Seen one substitution at a time: a minibinder for a phosphoribosyltransferase domain

The target is a phosphoribosyltransferase domain-containing protein from Actinomycetes: MLFNDRDDAGRRLAEALRSYGARHPVVLGLPRGGVPVAFHVAQELDAPLDVVVVRKLGVPGHRELAFGALGEGGVRVINEDVVRRGGLRPQDMAEVERTETASLVDQAHRFRAGRPRLPVAGRTAILVDDGVATGATAAAACEVVRAQGATHIVMATPVAPPDAAARLSASADELVCLSTPPAFSSVGQWYRDFSQTPDSVVIALLAARSPGPTPDPPAGDRHPP

The starting design is a minibinder of 63 residues: LGPDEEYLRIVKKTIGGKDVLEITYERPGLELVFFVLAENAEENVREALALIHRAAERHRARQ

The site centres on a target strand running from E174 to C177. The binder lays its third strand alongside it, pairing through backbone hydrogen bonds. On one flank, the binder's first strand meets a target helix carrying R12, E15 and A16. On the other, the binder's helix rests against the target helix that spans P162 to A170.

All structures and outcomes here are computed predictions, and none is a measurement. Each round makes one substitution in the parent, meaning the best design so far.

1. V33Y changes the middle of the binder's third strand, where valine touches the target's V176 and forms backbone hydrogen bonds with L175 and C177. Per the model, V33Y probably impairs recognition of the target, so valine stays. The variant has no reliable placement and hence no contacts to read. One plausible explanation is that a tyrosine ring needs more room than the paired strands allow.

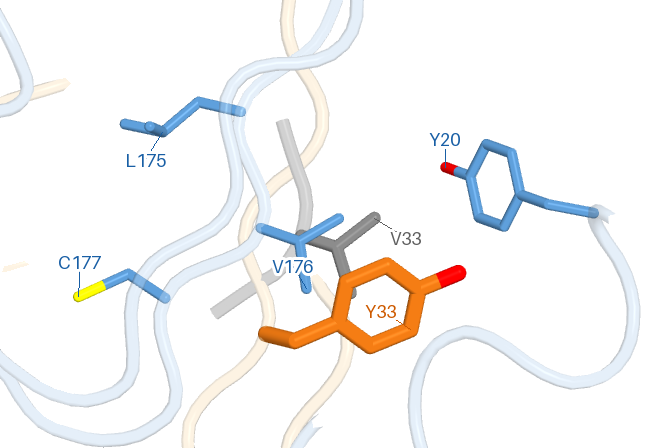
V33Y, with the old side chain in gray, the new one in orange and target residues Y20, L175, V176 and C177 in blue. Here and below, any dashes link polar atoms that lie close in one sampled model; a bond that most other predictions lack is treated as absent in the text.

2. R58W replaces an arginine on the binder's helix that lies against the target's A166 and R167, putting two positive charges close together. The substitution is likely a setback and is dropped. The model cannot settle on a docked arrangement. Tryptophan removes the charge conflict, but its rigid rings may fit less easily than a flexible arginine.

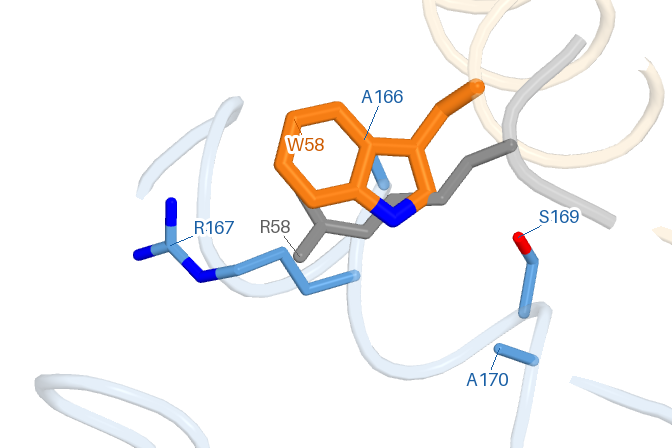
R58W beside target residues A166, R167, S169 and A170.

3. H59Y alters the next helix position, where histidine touches the target's S169. The predicted effect is a probable impairment, and histidine remains. No trustworthy complex emerges, so the cause is uncertain, though the longer ring may crowd the target helix.

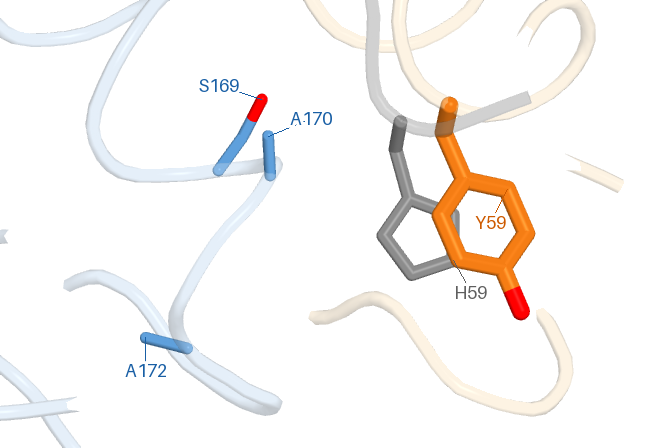
H59Y overlaid on the parent's pose, with target residues S169, A170 and A172.

4. V33W returns to the third-strand valine that sits against the target's V176, within the backbone pairing. On a quick read of the prediction, it seems to hurt binding, and the parent stands. As with tyrosine, the binder's position is left unresolved. Two large aromatics faring alike suggests that this spot prefers a compact side chain.

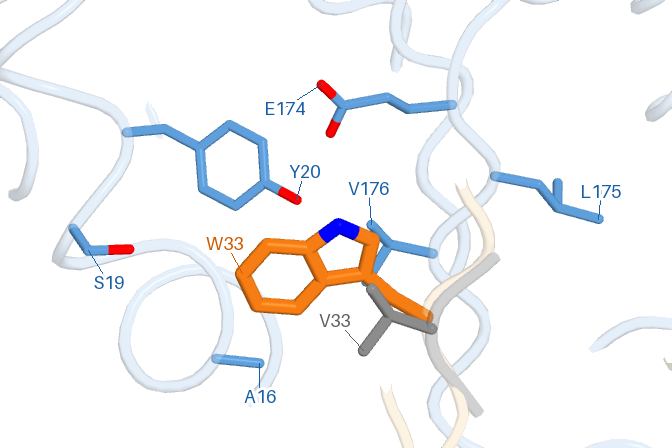
V33W overlaid on the parent's pose, near target residues A16, S19, Y20 and V176.

5. L51V shortens a leucine on the binder's helix that reaches the target's P162 and T180. In the model the change seems to hurt, so leucine is kept. There is no dependable structure to inspect. Valine is still nonpolar, but it has less reach and is less comfortable in a helix, and either could matter.

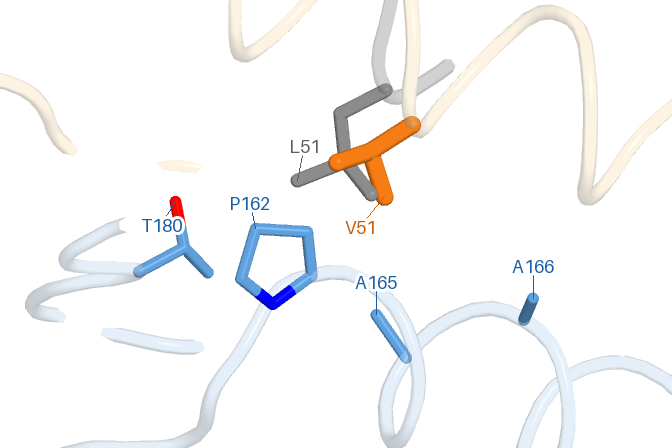
L51V with target residues P162, A165, A166 and T180.

6. I15T changes the binder's first strand, where isoleucine rests on the target's R12, E15 and A16. It is expected to lower affinity for the target and is not carried forward. The docking becomes uncertain. Threonine keeps the branched shape but is smaller and polar, so it probably covers the alanine and the neighbouring side-chain carbons less well.

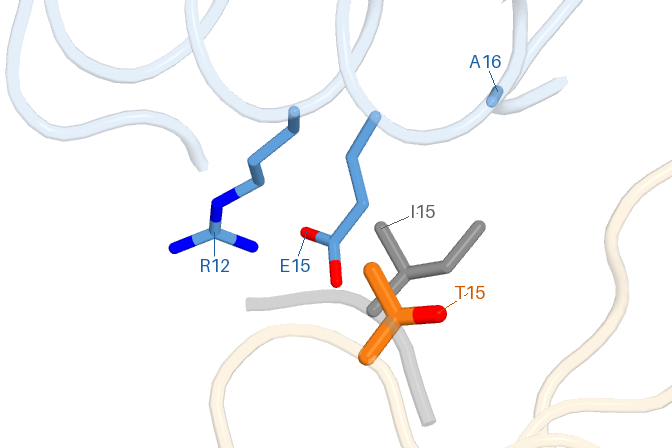
I15T overlaid on the parent's pose, facing target residues R12, E15 and A16.

7. L30V trims a leucine early in the binder's third strand, in contact with the target's S169. Per the model, it probably weakens recognition, and the parent is unchanged. The variant finds no convincing position on the target. A shorter side chain might fall short of the serine, or it might disturb the binder's own packing.

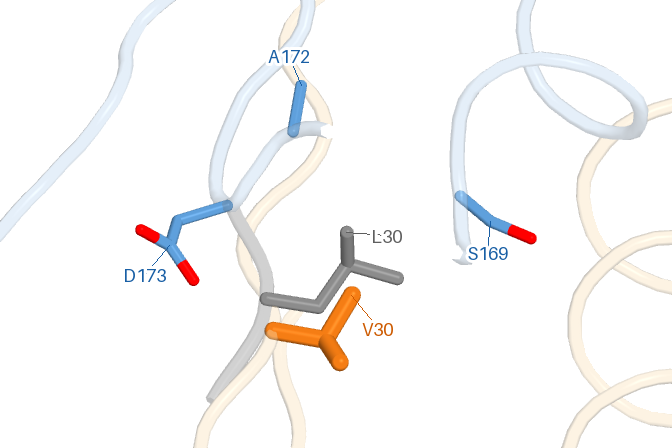
L30V alongside target residues S169, A172 and D173.

8. I15W puts the largest side chain in place of the first-strand isoleucine that covers the target's R12, E15 and A16. This is likely a setback, so isoleucine stays. Again no reliable complex is predicted. With both a smaller and a larger replacement ranking lower, shape appears to count here as well as nonpolar surface.

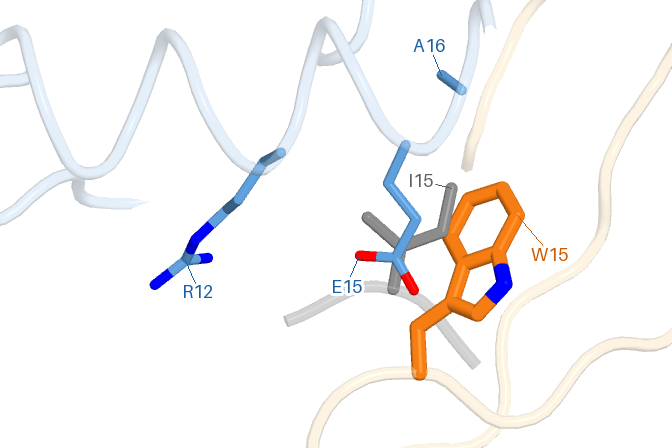
I15W overlaid on the parent's pose, with target residues R12, E15 and A16.

9. A55I enlarges an alanine on the binder's helix that touches the target's A166 and makes a backbone hydrogen bond to S169. The computed verdict is a probable improvement, and a large one, making this the new parent. I55 contacts both A165 and A166 on the target, while the hydrogen bond is no longer seen. The binder's R58 also loses its contact with the like-charged target R167. The likely gain is in packing: two alanines offer a low, nonpolar surface that isoleucine can reach and cover.

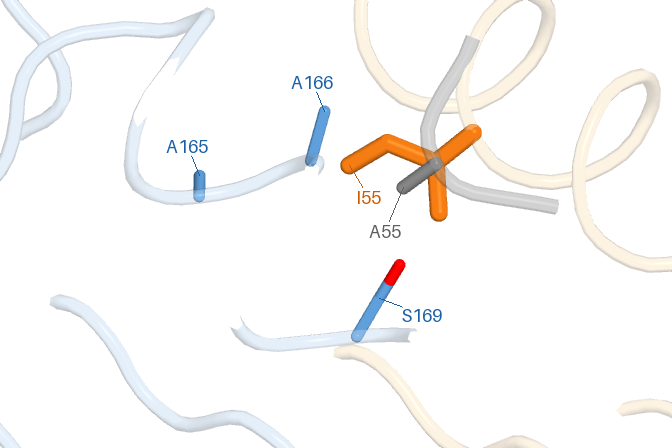
A55I next to target residues A165, A166 and S169.

10. I55E swaps that new isoleucine, lying on the target's A165 and A166, for glutamate. The change seems to hurt badly in the prediction, and I55 is retained. The binder no longer has a well-defined placement. Alanine methyl groups offer nothing to compensate a buried charge, which supports the idea that the added bulk must be nonpolar.

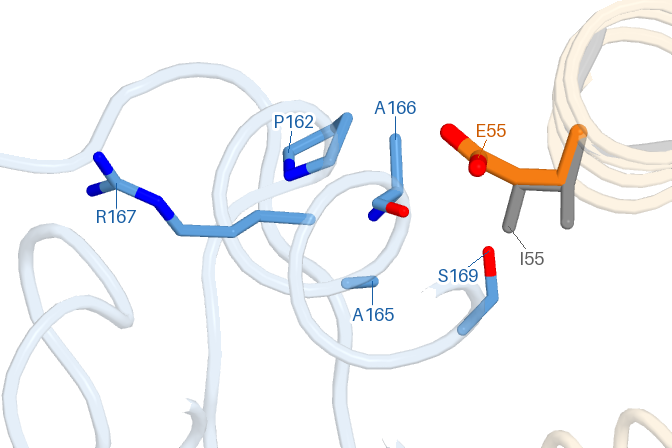
I55E overlaid on the parent's pose, among target residues P162, A165, A166, R167 and S169.

11. K18E reverses a charge on the binder's second strand, where lysine sits near the target's positively charged R12. It is expected to raise affinity for the target, and E18 joins I55 in the parent. The glutamate forms a salt bridge with R12. A single substitution thus appears to remove a repulsion and supply an attraction.

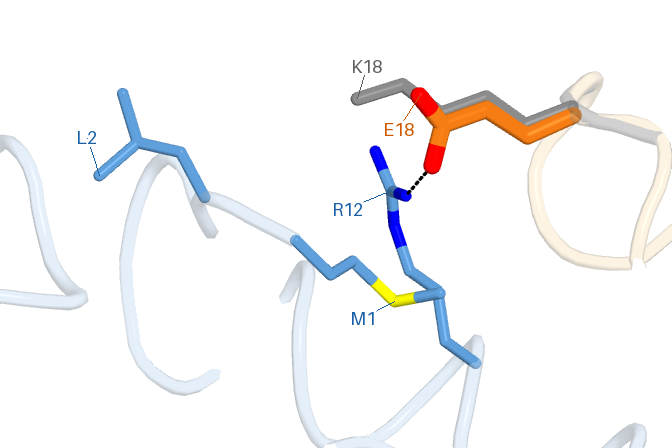
K18E with target residues M1, L2 and R12.

12. I15Y revisits the first-strand isoleucine, which in this parent touches the target's R12 and A16. Per the model, it probably impairs recognition, and it is set aside. The binder docks differently, and the tyrosine makes no consistent contact with the target. Taken with threonine and tryptophan, this suggests that a medium-sized aliphatic side chain suits the patch best.

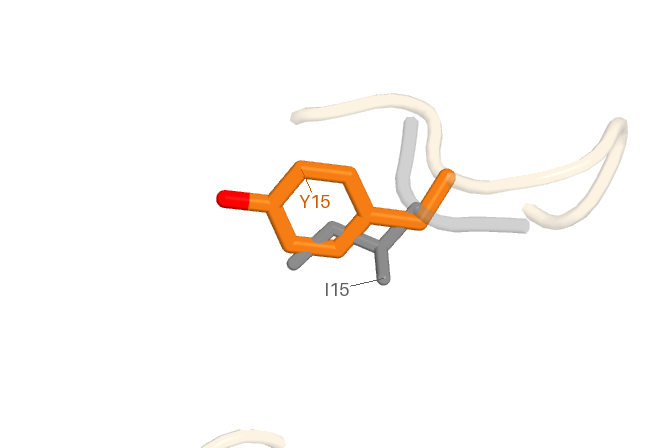
I15Y in close-up, with the parent binder overlaid on the variant's pose.

13. V33E introduces a charge at the third-strand valine that contacts the target's V176 and pairs with L175 and C177. It is likely a major setback, so valine stays. Glutamate keeps all of those contacts. Elsewhere, the binder's R54 gains a hydrogen bond to the backbone of target P162, and the binder's L30 loses touch with target S169. These shifts hardly explain so large a drop. The cost may lie in partly burying a charge, which together with the aromatic results points to a need for something both compact and nonpolar.

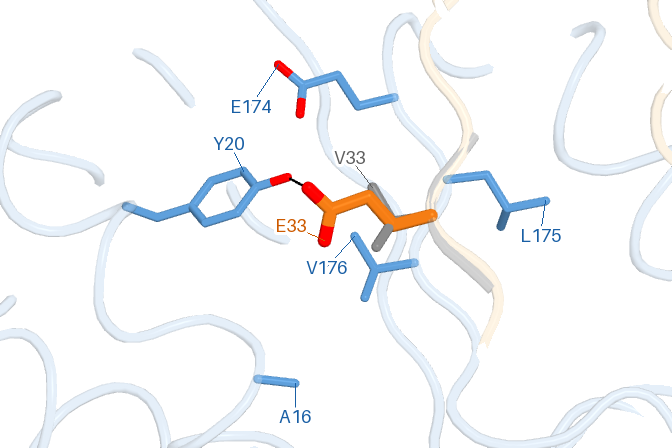
V33E near target residues A16, Y20, E174, L175 and V176.

14. L37K changes a leucine farther along the binder's third strand that has no persistent contact with the target. The prediction is a probable wash, and the parent keeps leucine. Lysine finds no lasting partner either, so the position presumably lies outside the working interface.

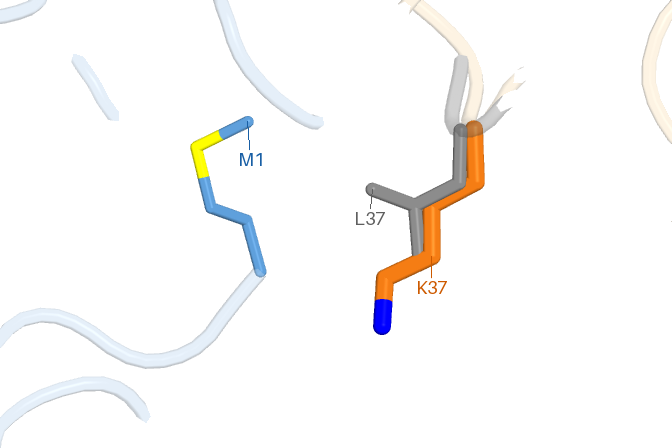
L37K with target residue M1.

15. F35I removes a third-strand ring that lies against the target's A16 and L178, at a position whose backbone pairs with C177. The change seems to do serious harm in the model and is discarded. No credible docking remains. Isoleucine is hydrophobic and well suited to strands, so the missing ingredient is probably the ring's reach and breadth, which let it touch two separate parts of the target.

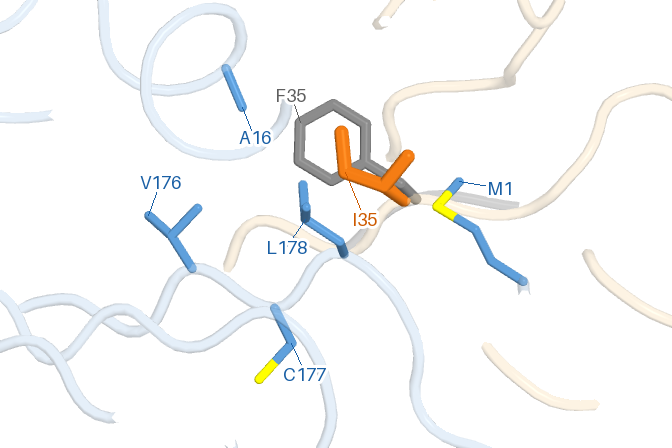
F35I among target residues M1, A16, V176, C177 and L178.

16. E31K reverses a charge on the binder's third strand. The glutamate pairs through its backbone with the target's D173 and L175, and rests against the similarly negative E174. The substitution is expected to raise affinity and enters the parent. K31 keeps the backbone bonds and the contact with E174, though no salt bridge appears, and it now sits near the target's positive R23. Relieving the repulsion between the acids seems to outweigh that new mismatch.

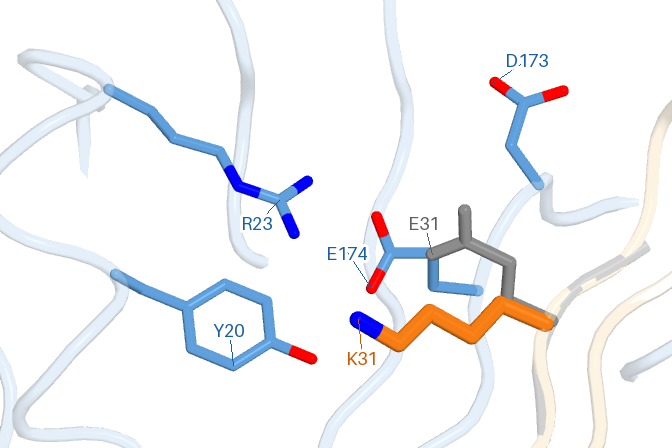
E31K beside target residues Y20, R23, D173 and E174.

17. R54H replaces an arginine on the binder's helix that forms a salt bridge with the target's D163. Per the model, it probably leaves recognition intact, and with no clear gain the parent keeps arginine. Histidine loses the bridge and only grazes the target's A166. The bridge apparently adds little, perhaps because water competes for both charges.

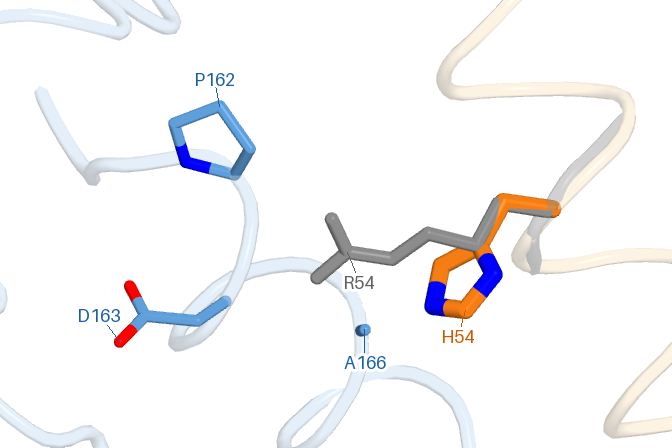
R54H with target residues P162, D163 and A166.

The best design carries K18E, E31K and A55I. It ranks far above the start, and its interface is predicted with confidence.

Its sequence is: LGPDEEYLRIVKKTIGGEDVLEITYERPGLKLVFFVLAENAEENVREALALIHRIAERHRARQ

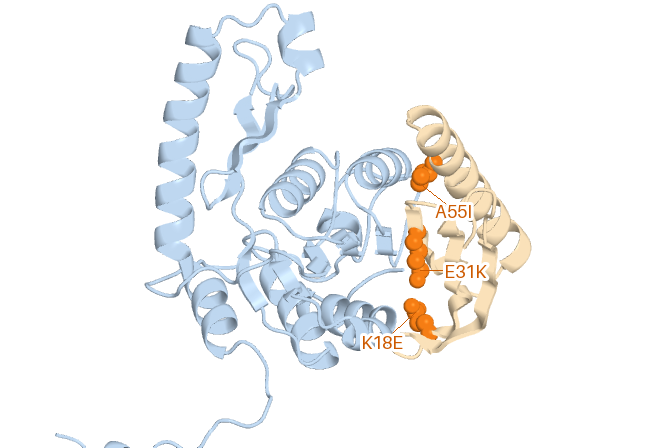
The whole final complex, with the target in pale blue, the binder in pale orange and the side chains that differ from the start as orange spheres.

So what does this target want from a binder? The predictions favor a paired strand at the centre, with binder positions 31, 33 and 35 hydrogen-bonded to the backbone of the target's D173, L175 and C177. Position 33 does best with a compact, nonpolar valine and position 35 with a broad phenylalanine. The binder's L32 and F34 also lie against the target strand, although no round tests them.

On the flanks, the predictions favor aliphatic side chains of matching size. Isoleucine at binder position 55, covering the target's A165 and A166, gives the largest gain. Leucine is preferred to valine at 30 and 51, and isoleucine is the best residue tried at 15. For charges, the model favors an acid at binder position 18, facing the target's R12, and lysine over glutamate at 31, beside the target's E174. Positions 37 and 54 each tolerate the one alternative tested.

The changes to avoid, by these predictions, are large aromatics at binder positions 15 and 33, tryptophan at 58, tyrosine at 59, glutamate at 33 or 55, and smaller side chains at 15, 30, 35 or 51.